# Mutating a nanobody against an ArnR1-like winged helix-turn-helix protein

The target was an ArnR1-like winged helix-turn-helix domain-containing protein from Thermoproteota.

Target sequence: MTRRKYRSQAGIILDILEALEREGPLPATRLMYHANLPYNRLKETLARMLEEGLVEETGEKRYAITQRGREALRVLRESRRILESLGYRL

Starting nanobody, numbered sequentially along the chain: QVQLVESGGGLVQAGGSLRLSCAASGFTSKPLSMAWYRQAPGKEREWVAAIIFFIDETKYADSVKGRFTISRDNAKNTVYLQMNSLKPEDTAVYYCYVNGAGPYWGQGTQVTVSA

Predicted structure:
Amino acid sequence: MTRRKYRSQAGIILDILEALEREGPLPATRLMYHANLPYNRLKETLARMLEEGLVEETGEKRYAITQRGREALRVLRESRRILESLGYRL
Amino acid sequence: QVQLVESGGGLVQAGGSLRLSCAASGFTSKPLSMAWYRQAPGKEREWVAAIIFFIDETKYADSVKGRFTISRDNAKNTVYLQMNSLKPEDTAVYYCYVNGAGPYWGQGTQVTVSA
């Protein structure tokens, strides 16, 4: 039960995508909060998510989840559920 | 038309190794993840391993951790399952699974591990 000492990229992206699905487009400063990351680390993660098409930039420096991002969210949730059903804790 | 083609199955003695391949084609967008499942005679299909492409992370069932390695060829939408230290309990039909634009399953490849 020590995943939080070295948090996975999957967990980080999951937290970001869940926040965007729940709340709609958000600025990076709000996503720092949801992801519990320093700004530089968050910007690196967002750059990867933009490259993969999971999020898109909107006006006013906000990020919105895309349809591909919703599909990725489903994949991440399914992976978490499978591991938990086998007795793992994320 | 989406196609998943598994290969690499066969008969091997306990302790041996096999490498399975799953080639995916016909997708209009890059798949988000690929996984391996297996089904032994008389049992339910069970998850074995997965690779999540957009974060380059791999996950393994406890029963195969340390013995199996999932990997991909970035250029070919192909995923591999390197199976080492095989046990008779690993005997099953192995299915490739792709998630993303819908669930897609391969036809399966038989792996038989003799004592």
């Amino acid at each position: 039960m020590t995943r939080r000492k070295y948090r996975s990229q999957a967990g980080i992206i999951l937290d970001i995508l869940e926040a965007l699905e729940r709340e709609g487009p958000l600025p990076a400063t709000r996503l720092m909060y949801h992801a519990n990351l320093p700004y530089n680390r968050l910007k690196e993660t967002l750059a990867r998510m933009l490259e993969e098409g999971l999020v898109e930039e909107t006006g006013e420096k906000r990020y919105a989840i895309t349809q591909r991002g919703r599909e990725a969210l489903r994949v991440l949730r399914e992976s978490r559920r499978i591991l938990e059903s086998l007795g793992y804790r994320l | 038309q989406v196609q998943l083609v598994e290969s690499g199955g066969g008969l091997v003695q306990a302790g041996g190794s096999l490498r399975l391949s799953c080639a995916a084609s016909g997708f209009t967008s890059k798949p988000l993840s690929m996984a391996w499942y297996r089904q032994a005679p008389g049992k339910e299909r069970e998850w074995v391993a997965a690779i999540i492409f957009f974060i380059d992370e791999t996950k393994y069932a406890d029963s195969v951790k340390g013995r199996f390695t999932i990997s991909r060829d970035n250029a070919k939408n192909t995923v591999y399952l390197q199976m080492n230290s095989l046990k008779p309990e690993d005997t099953a039909v192995y299915y490739c699974y792709v998630n993303g634009a819908g669930p897609y399953w391969g036809q399966g490849t038989q792996v038989t591990v003799s004592a």

All structures and effects on binding described here were computational predictions, and none was measured.

## Ala101 to Pro

Once Pro replaced Ala101 in CDR3, the nanobody became a tighter binder in the prediction. Alanine had made no consistent contact, and proline only grazed the target's Glu71, while the binder's Tyr97 gained a hydrogen bond to target Glu78. Proline restricts the backbone, so it may have steadied the loop. This design became the template, the basis for further mutations.

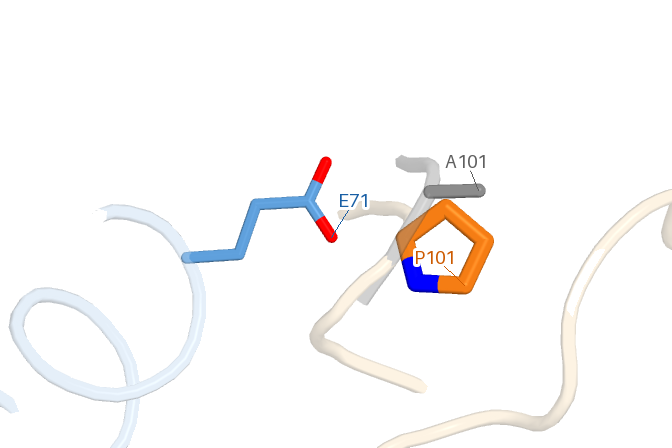
Ala101 to Pro beside Glu71, with the old side chain gray, the new one orange and target residues blue. In every panel, a dashed line is a polar contact in that particular model; the text counts only contacts that most of the models share.

## Leu32 to Tyr and Asn99 to Thr

Leu32 to Tyr in CDR1 with Asn99 to Thr in CDR3 was predicted to be strongly unfavorable. Leucine had rested against the target's Arg68, Glu71, Ala72 and Val75, while asparagine had touched Val75 and hydrogen-bonded to Glu78. The mutant could not be placed reliably on the target. A tyrosine ring may have been too large for the leucine's site, but either mutation could have been responsible, and both were dropped.

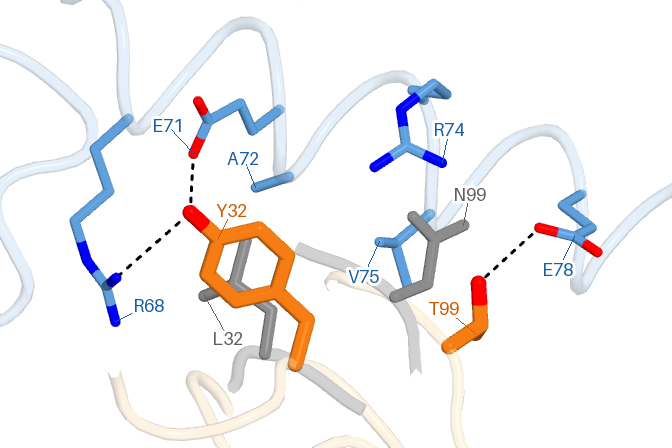
Leu32 to Tyr and Asn99 to Thr, with target Arg68, Glu71, Ala72, Arg74, Val75 and Glu78.

## Tyr97 to Glu

The variant with Glu for Tyr97 in CDR3 was expected to bind about as well as the template. Tyrosine had leaned on and hydrogen-bonded to the target's Glu78, whereas glutamate found no lasting partner. Hydrogen bonds from binder Asn99 to Glu78 and binder Glu57 to the target's Gln9 backbone also disappeared. These bonds apparently counted for little here. Tyr97 stayed.

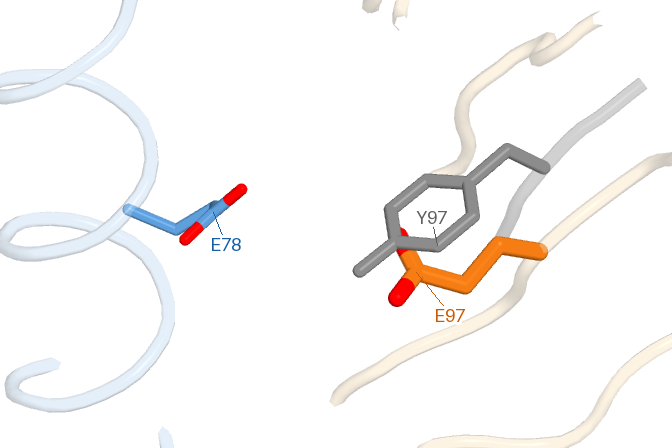
Tyr97 to Glu, with target Glu78.

## Lys30 to Arg and Ile52 to Phe

With Lys30 changed to Arg in CDR1 and Ile52 to Phe in CDR2, the nanobody became a much tighter binder in the model. Isoleucine had reached only the target's Leu76, but phenylalanine spanned Ala10, Leu76, Ser79 and Leu90, a largely nonpolar patch suited to a broad ring. Arg30 lost lysine's backbone hydrogen bond to target Arg68 and sat near that residue's like charge.

Elsewhere, binder Trp47 traded target Ile82 for Tyr88, binder Asp62 lost its hydrogen bond to Tyr88, and binder Lys59 gained one to the Leu90 backbone. Fuller packing by Phe52 seemed the likelier cause of the gain, although it was not tested alone. Both mutations entered the template.

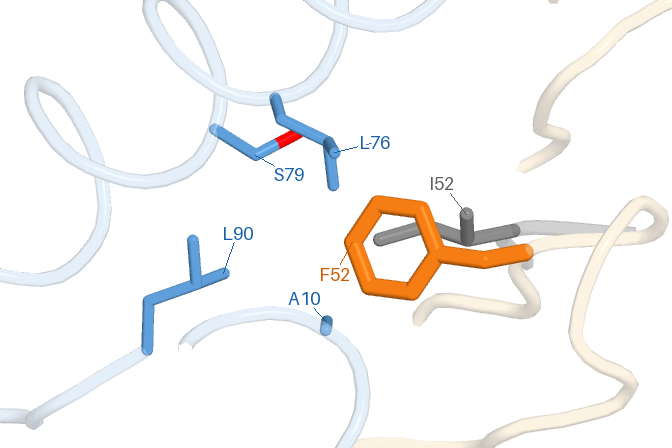
Ile52 to Phe, with target Ala10, Leu76, Ser79 and Leu90.

## Asp56 to Tyr and Asn99 to Phe

Pairing Asp56 to Tyr in CDR2 with Asn99 to Phe was computed to be unfavorable. Aspartate had only skimmed the target's Arg48, and tyrosine formed a hydrogen bond to target Glu52. Phe99 lay against target Val75 and Glu78 but could not reproduce asparagine's hydrogen bond, and the binder's Phe52 slipped off target Ala10. Those losses may have outweighed the new bond. Neither mutation was kept.

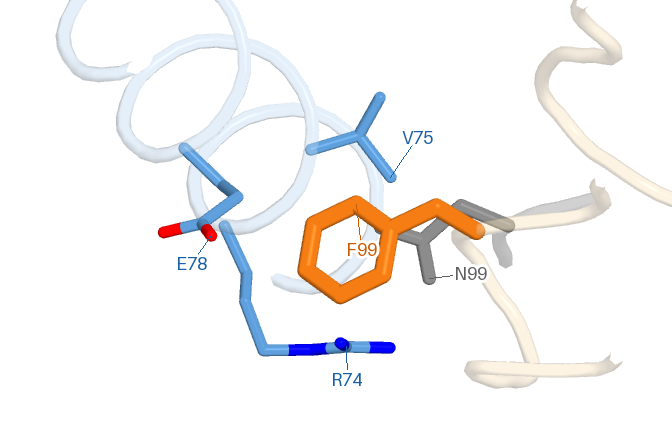
Asn99 to Phe, with target Arg74, Val75 and Glu78.

## Asp56 to Asn

The Asp56 to Asn variant had about the same predicted affinity as the template. Removing the charge ended the faint contact with target Arg48. Asp56 had formed a salt bridge there in the starting design, but by now seemed to contribute little. The template was unchanged.

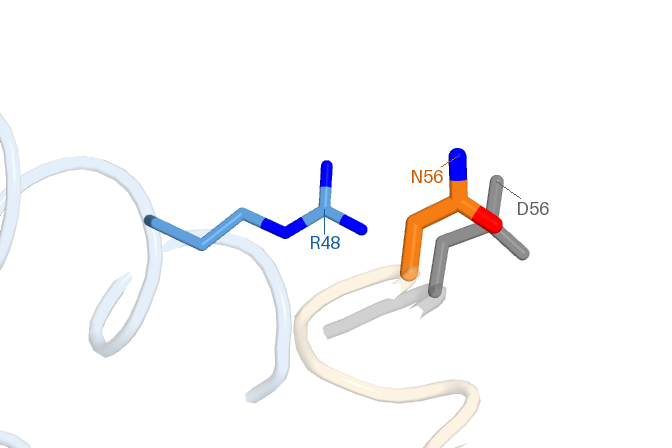
Asp56 to Asn, with target Arg48.

## Ser33 to Leu

Once Leu replaced Ser33 in CDR1, the nanobody was predicted to bind more tightly. Serine had scarcely reached the target's Val75, whereas leucine settled against it, and covering that nonpolar side chain probably explained the gain. The binder's Arg30 also made a backbone hydrogen bond to target Arg68, and its Phe54 picked up target Ile13. Leu33 was carried forward.

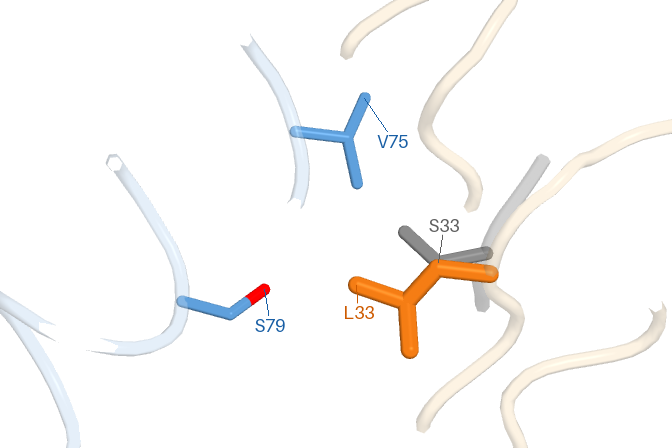
Ser33 to Leu, with target Val75 and Ser79.

## Phe53 to Tyr and Ile55 to Thr

Together, Phe53 to Tyr and Ile55 to Thr in CDR2 were unfavorable for predicted binding. Position 53 lost only a glancing contact with target Arg48. Isoleucine, however, had covered the target's Gln9, Ala10 and Ile13, and the smaller, more polar threonine retained only Gln9. The binder's Phe54 also lost target Leu54 and its backbone hydrogen bond to Arg48. Reduced hydrophobic packing was a plausible cause, and both mutations were discarded.

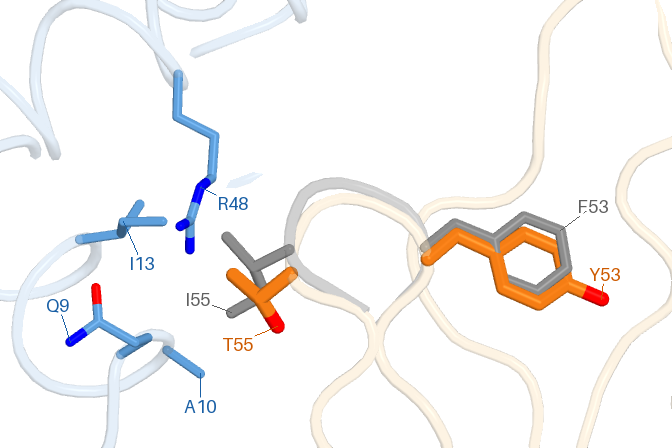
Ile55 to Thr and Phe53 to Tyr, with target Gln9, Ala10, Ile13 and Arg48.

## Ser29 to Val

The variant with Val for Ser29 in CDR1 bound about the same in the model. Both residues just brushed the target's Arg68, so the added nonpolar bulk presumably had little to cover. Binder Glu57 lost contact with target Ser8 at no evident cost. Ser29 was retained.

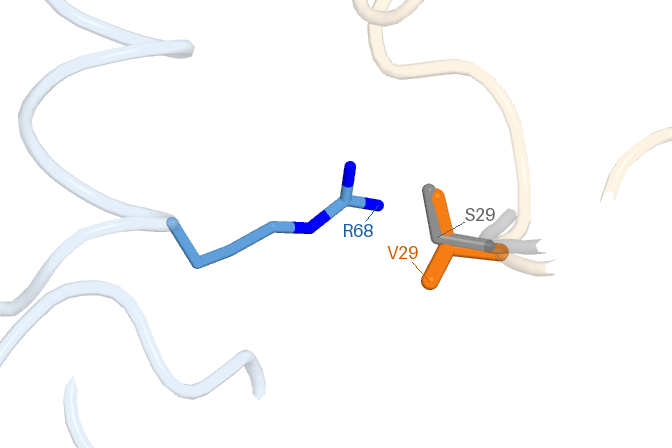
Ser29 to Val, with target Arg68.

## Asn99 to Arg

With Arg in place of Asn99, predicted binding became neither tighter nor weaker. Arginine kept the contact with target Val75 and replaced the hydrogen bond to Glu78 with a salt bridge. Binder Glu57 and Tyr97 gained hydrogen bonds to target Ser8 and Glu78, respectively. A surface salt bridge often barely repays the cost of displacing water, which may have applied here. The template kept Asn99.

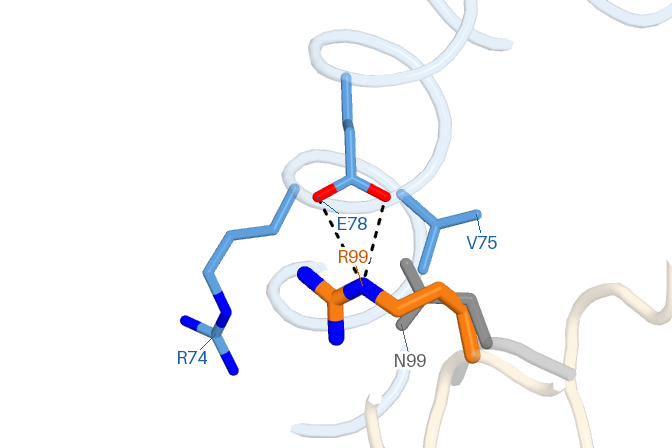
Asn99 to Arg, with target Arg74, Val75 and Glu78.

## Leu32 to Val and Phe52 to Leu

Leu32 to Val with Phe52 to Leu was modelled as unfavorable. Valine held the target's Ala72 and gained Val75, but gave up Arg68 and Glu71. Leu52 kept target Ala10 and Leu76 while losing Ser79 and Leu90. The binder's Trp47 and Phe54 also lost target Leu86 and Leu76, respectively. The smaller side chains probably left the interface underfilled, and neither was adopted.

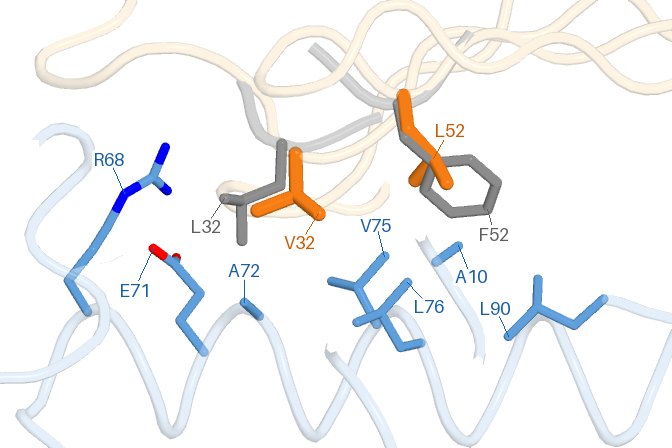
Leu32 to Val and Phe52 to Leu, with target Ala10, Arg68, Glu71, Ala72, Val75, Leu76 and Leu90.

## Pro31 to Asp, Leu33 to Pro and Ile55 to Met

The variant combining Pro31 to Asp, Leu33 to Pro and Ile55 to Met was expected to bind worse. Asp31 turned a marginal contact with target Arg68 into a salt bridge, Pro33 still met Val75, and Met55 kept isoleucine's partners. Binder Phe53 even gained target Ala72, Val75 and Leu76.

However, binder Arg30 lost its backbone hydrogen bond to Arg68, and binder Leu32 came away from Arg68 and Glu71. Moving a proline within CDR1 may have reshaped the loop, though no mutation was isolated. The template stood.

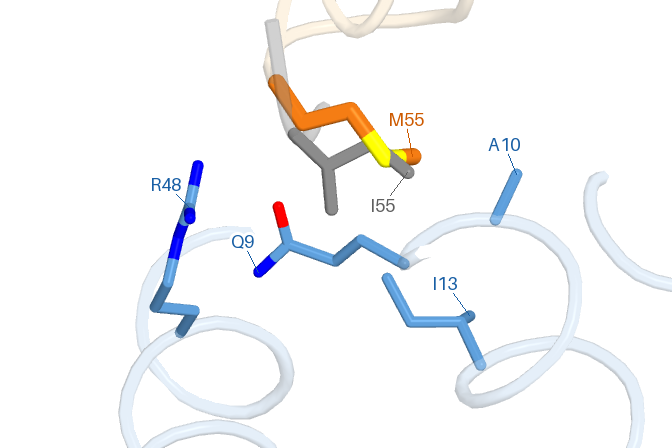
Ile55 to Met, with target Gln9, Ala10, Ile13 and Arg48.

## Leu32 to Ile, Phe53 to Val and Asn99 to Arg

Once Leu32 to Ile, Phe53 to Val and Asn99 to Arg were introduced, the nanobody became a tighter binder in the prediction. Ile32 lay against target Ala72 and Val75, leaving Arg68 and Glu71, and Val53 lost phenylalanine's slight touch on Arg48. Arg99 stayed on Val75 and now formed salt bridges with both Glu71 and Glu78.

Arg99 alone had changed little, so the gain needed at least one of the other mutations. Perhaps Ile32 left Glu71 free for the arginine. All three joined the template.

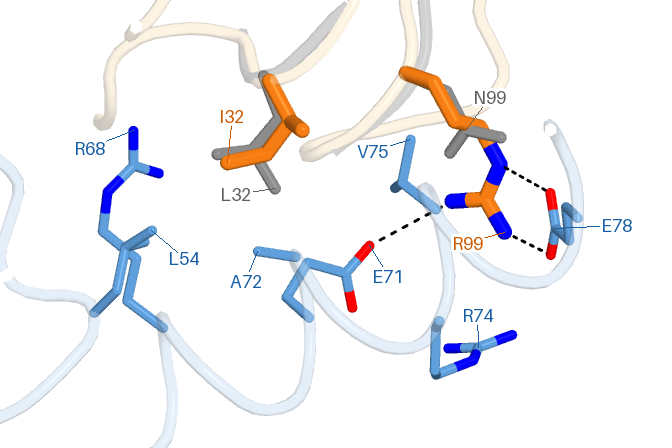
Leu32 to Ile and Asn99 to Arg, with target Leu54, Arg68, Glu71, Ala72, Arg74, Val75 and Glu78.

## Arg99 to Tyr

Arg99 to Tyr was computed to be unfavorable. The ring rested on target Val75 and Glu78, but the salt bridges to Glu71 and Glu78 were gone. A new hydrogen bond from binder Lys59 to the target's Arg89 backbone did not compensate. This acidic spot seemed to prefer a polar partner to an aromatic ring, and Arg99 remained.

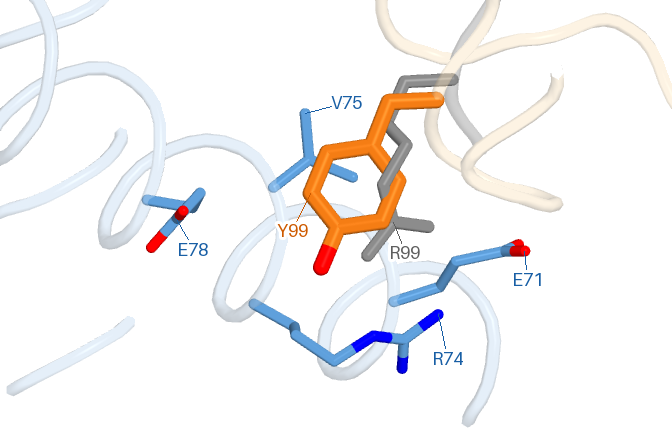
Arg99 to Tyr, with target Glu71, Arg74, Val75 and Glu78.

## Arg30 to Gln

The Arg30 to Gln variant was predicted to bind much as the template did. Glutamine gave up the salt bridge that arginine now made with target Glu52, but preserved the backbone hydrogen bond to Arg68. The charge therefore looked dispensable, which also pointed to Phe52 as the source of their earlier joint gain. Arg30 stayed.

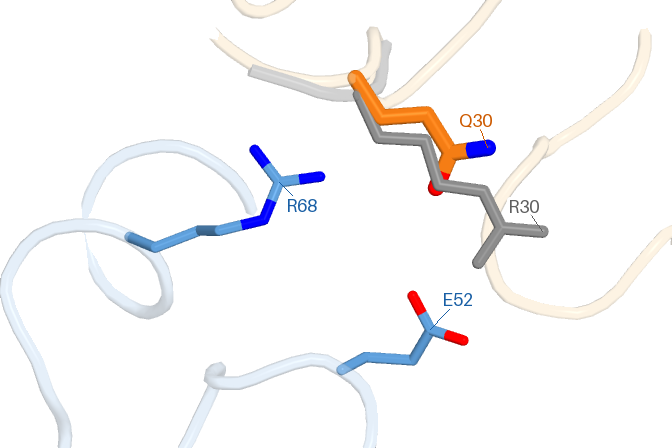
Arg30 to Gln, with target Glu52 and Arg68.

## Pro31 to Leu, Ile55 to Leu and Lys59 to Thr

With Pro31 to Leu, Ile55 to Leu and Lys59 to Thr, the nanobody became a far weaker binder in the model. Leu31 grazed target Arg68 as proline had, and Leu55 kept isoleucine's partners. Lys59 in CDR2 had lain along target Leu90 and hydrogen-bonded to its backbone, whereas the shorter threonine met Leu83 instead.

Framework Asp62 also lost its packing and backbone hydrogen bond with target Tyr88, and binder Arg30 sat near the like charge of Arg68. Releasing the target's C-terminal loop may have been costly, as may losing proline's rigidity. None of the mutations was kept.

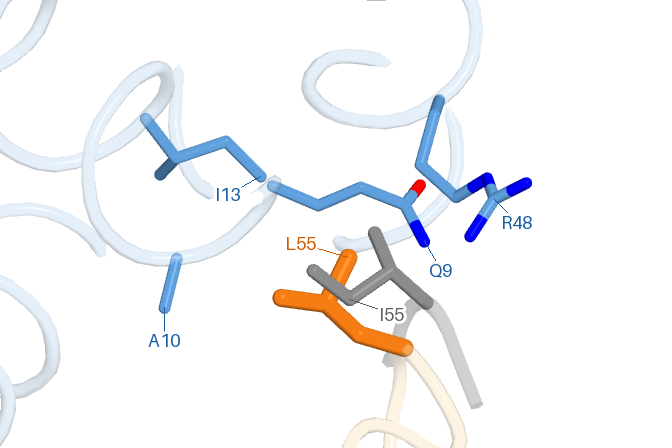
Ile55 to Leu, with target Gln9, Ala10, Ile13 and Arg48.

## Ile55 to Leu

By itself, Ile55 to Leu had essentially no predicted effect. Leucine covered target Gln9, Ala10 and Ile13 as its isomer had, and binder Glu57 gained a hydrogen bond to target Ser8. Binder Arg30 again approached Arg68, without apparent penalty. This implicated position 31, position 59 or the combination in the previous loss. Ile55 was retained.

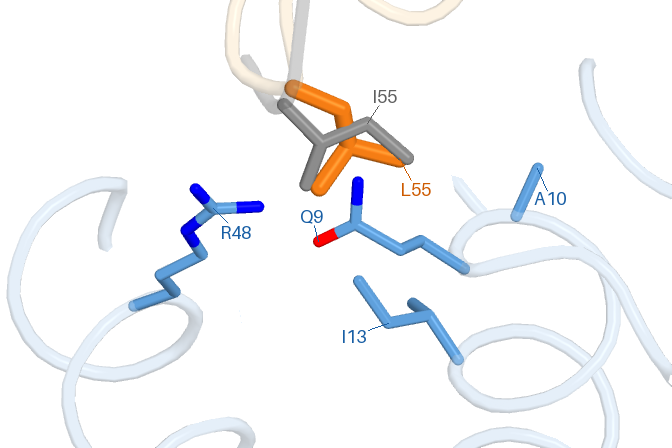
Ile55 to Leu alone, with target Gln9, Ala10, Ile13 and Arg48.

## Glu57 to Tyr, Arg99 to Phe and Gly100 to Lys

The variant carrying Glu57 to Tyr, Arg99 to Phe and Gly100 to Lys was expected to bind far worse. It also docked differently. Glu57 in CDR2 had touched target Ser8 and Gln9 and hydrogen-bonded to the backbone of Gln9 and Ala10, but tyrosine landed on Ile82 and Leu86. Phe99 exchanged arginine's salt bridges for contact with target Ala72, Val75 and Leu76. Position 100 moved from the fringe of target Arg68, Glu71 and Val75 to that of Glu52.

Losing polar anchors in both CDR2 and CDR3 may have let the nanobody shift, although the mutations could not be separated. All were discarded.

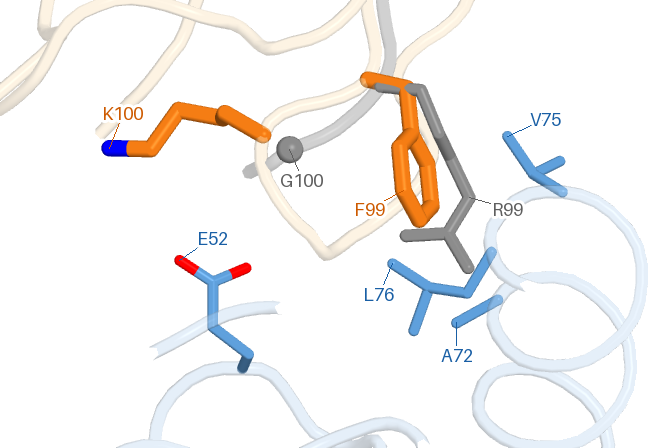
Arg99 to Phe and Gly100 to Lys, with the old binder laid onto the new pose and target Glu52, Ala72, Val75 and Leu76 drawn.

## The final design

The best design was the template carrying Lys30 to Arg, Leu32 to Ile, Ser33 to Leu, Ile52 to Phe, Phe53 to Val, Asn99 to Arg and Ala101 to Pro. It had a confidently modelled interface and was predicted to bind far better than the starting nanobody.

Final sequence: QVQLVESGGGLVQAGGSLRLSCAASGFTSRPILMAWYRQAPGKEREWVAAIFVFIDETKYADSVKGRFTISRDNAKNTVYLQMNSLKPEDTAVYYCYVRGPGPYWGQGTQVTVSA

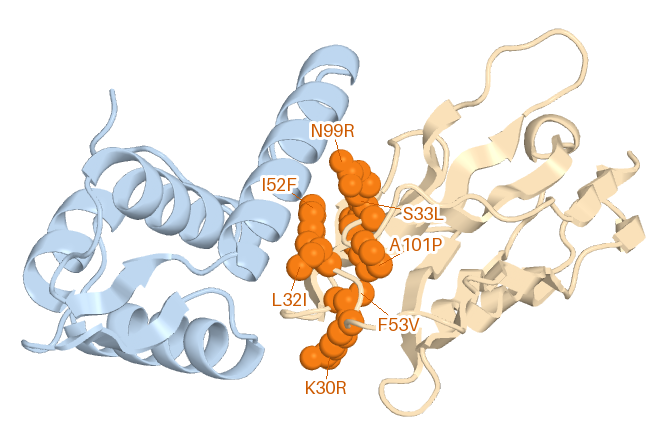
The whole final complex, with the target pale blue, the binder pale orange and side chains that differ from the start as orange spheres.

## What this target wants from a binder

The predictions favored well-fitted hydrophobic side chains over the target's helices. These were a large ring at binder position 52 against Ala10, Leu76, Ser79 and Leu90, aliphatic residues at 32 and 33 over Ala72 and Val75, and Ile or Leu at 55 against Gln9, Ala10 and Ile13. The binder's Phe54 and Trp47, never mutated, completed the packing near target Ile13 and Leu54, and Leu83, Leu86 and Tyr88, respectively.

Around this core, the preferred design had binder Arg99 between target Glu71 and Glu78, Glu57 on the backbone of Gln9 and Ala10, Lys59 and Asp62 holding the C-terminal loop, and Pro101 in CDR3. Binder positions 29, 30, 56 and 97 tolerated single substitutions, and adding a salt bridge did not guarantee a gain.

The predictions argued against an aromatic residue at binder position 99. More tentatively, because these mutations came in groups, they disfavored a ring at 32, smaller side chains at 52 or 55, proline at 33, and replacing Pro31, Glu57 or Lys59.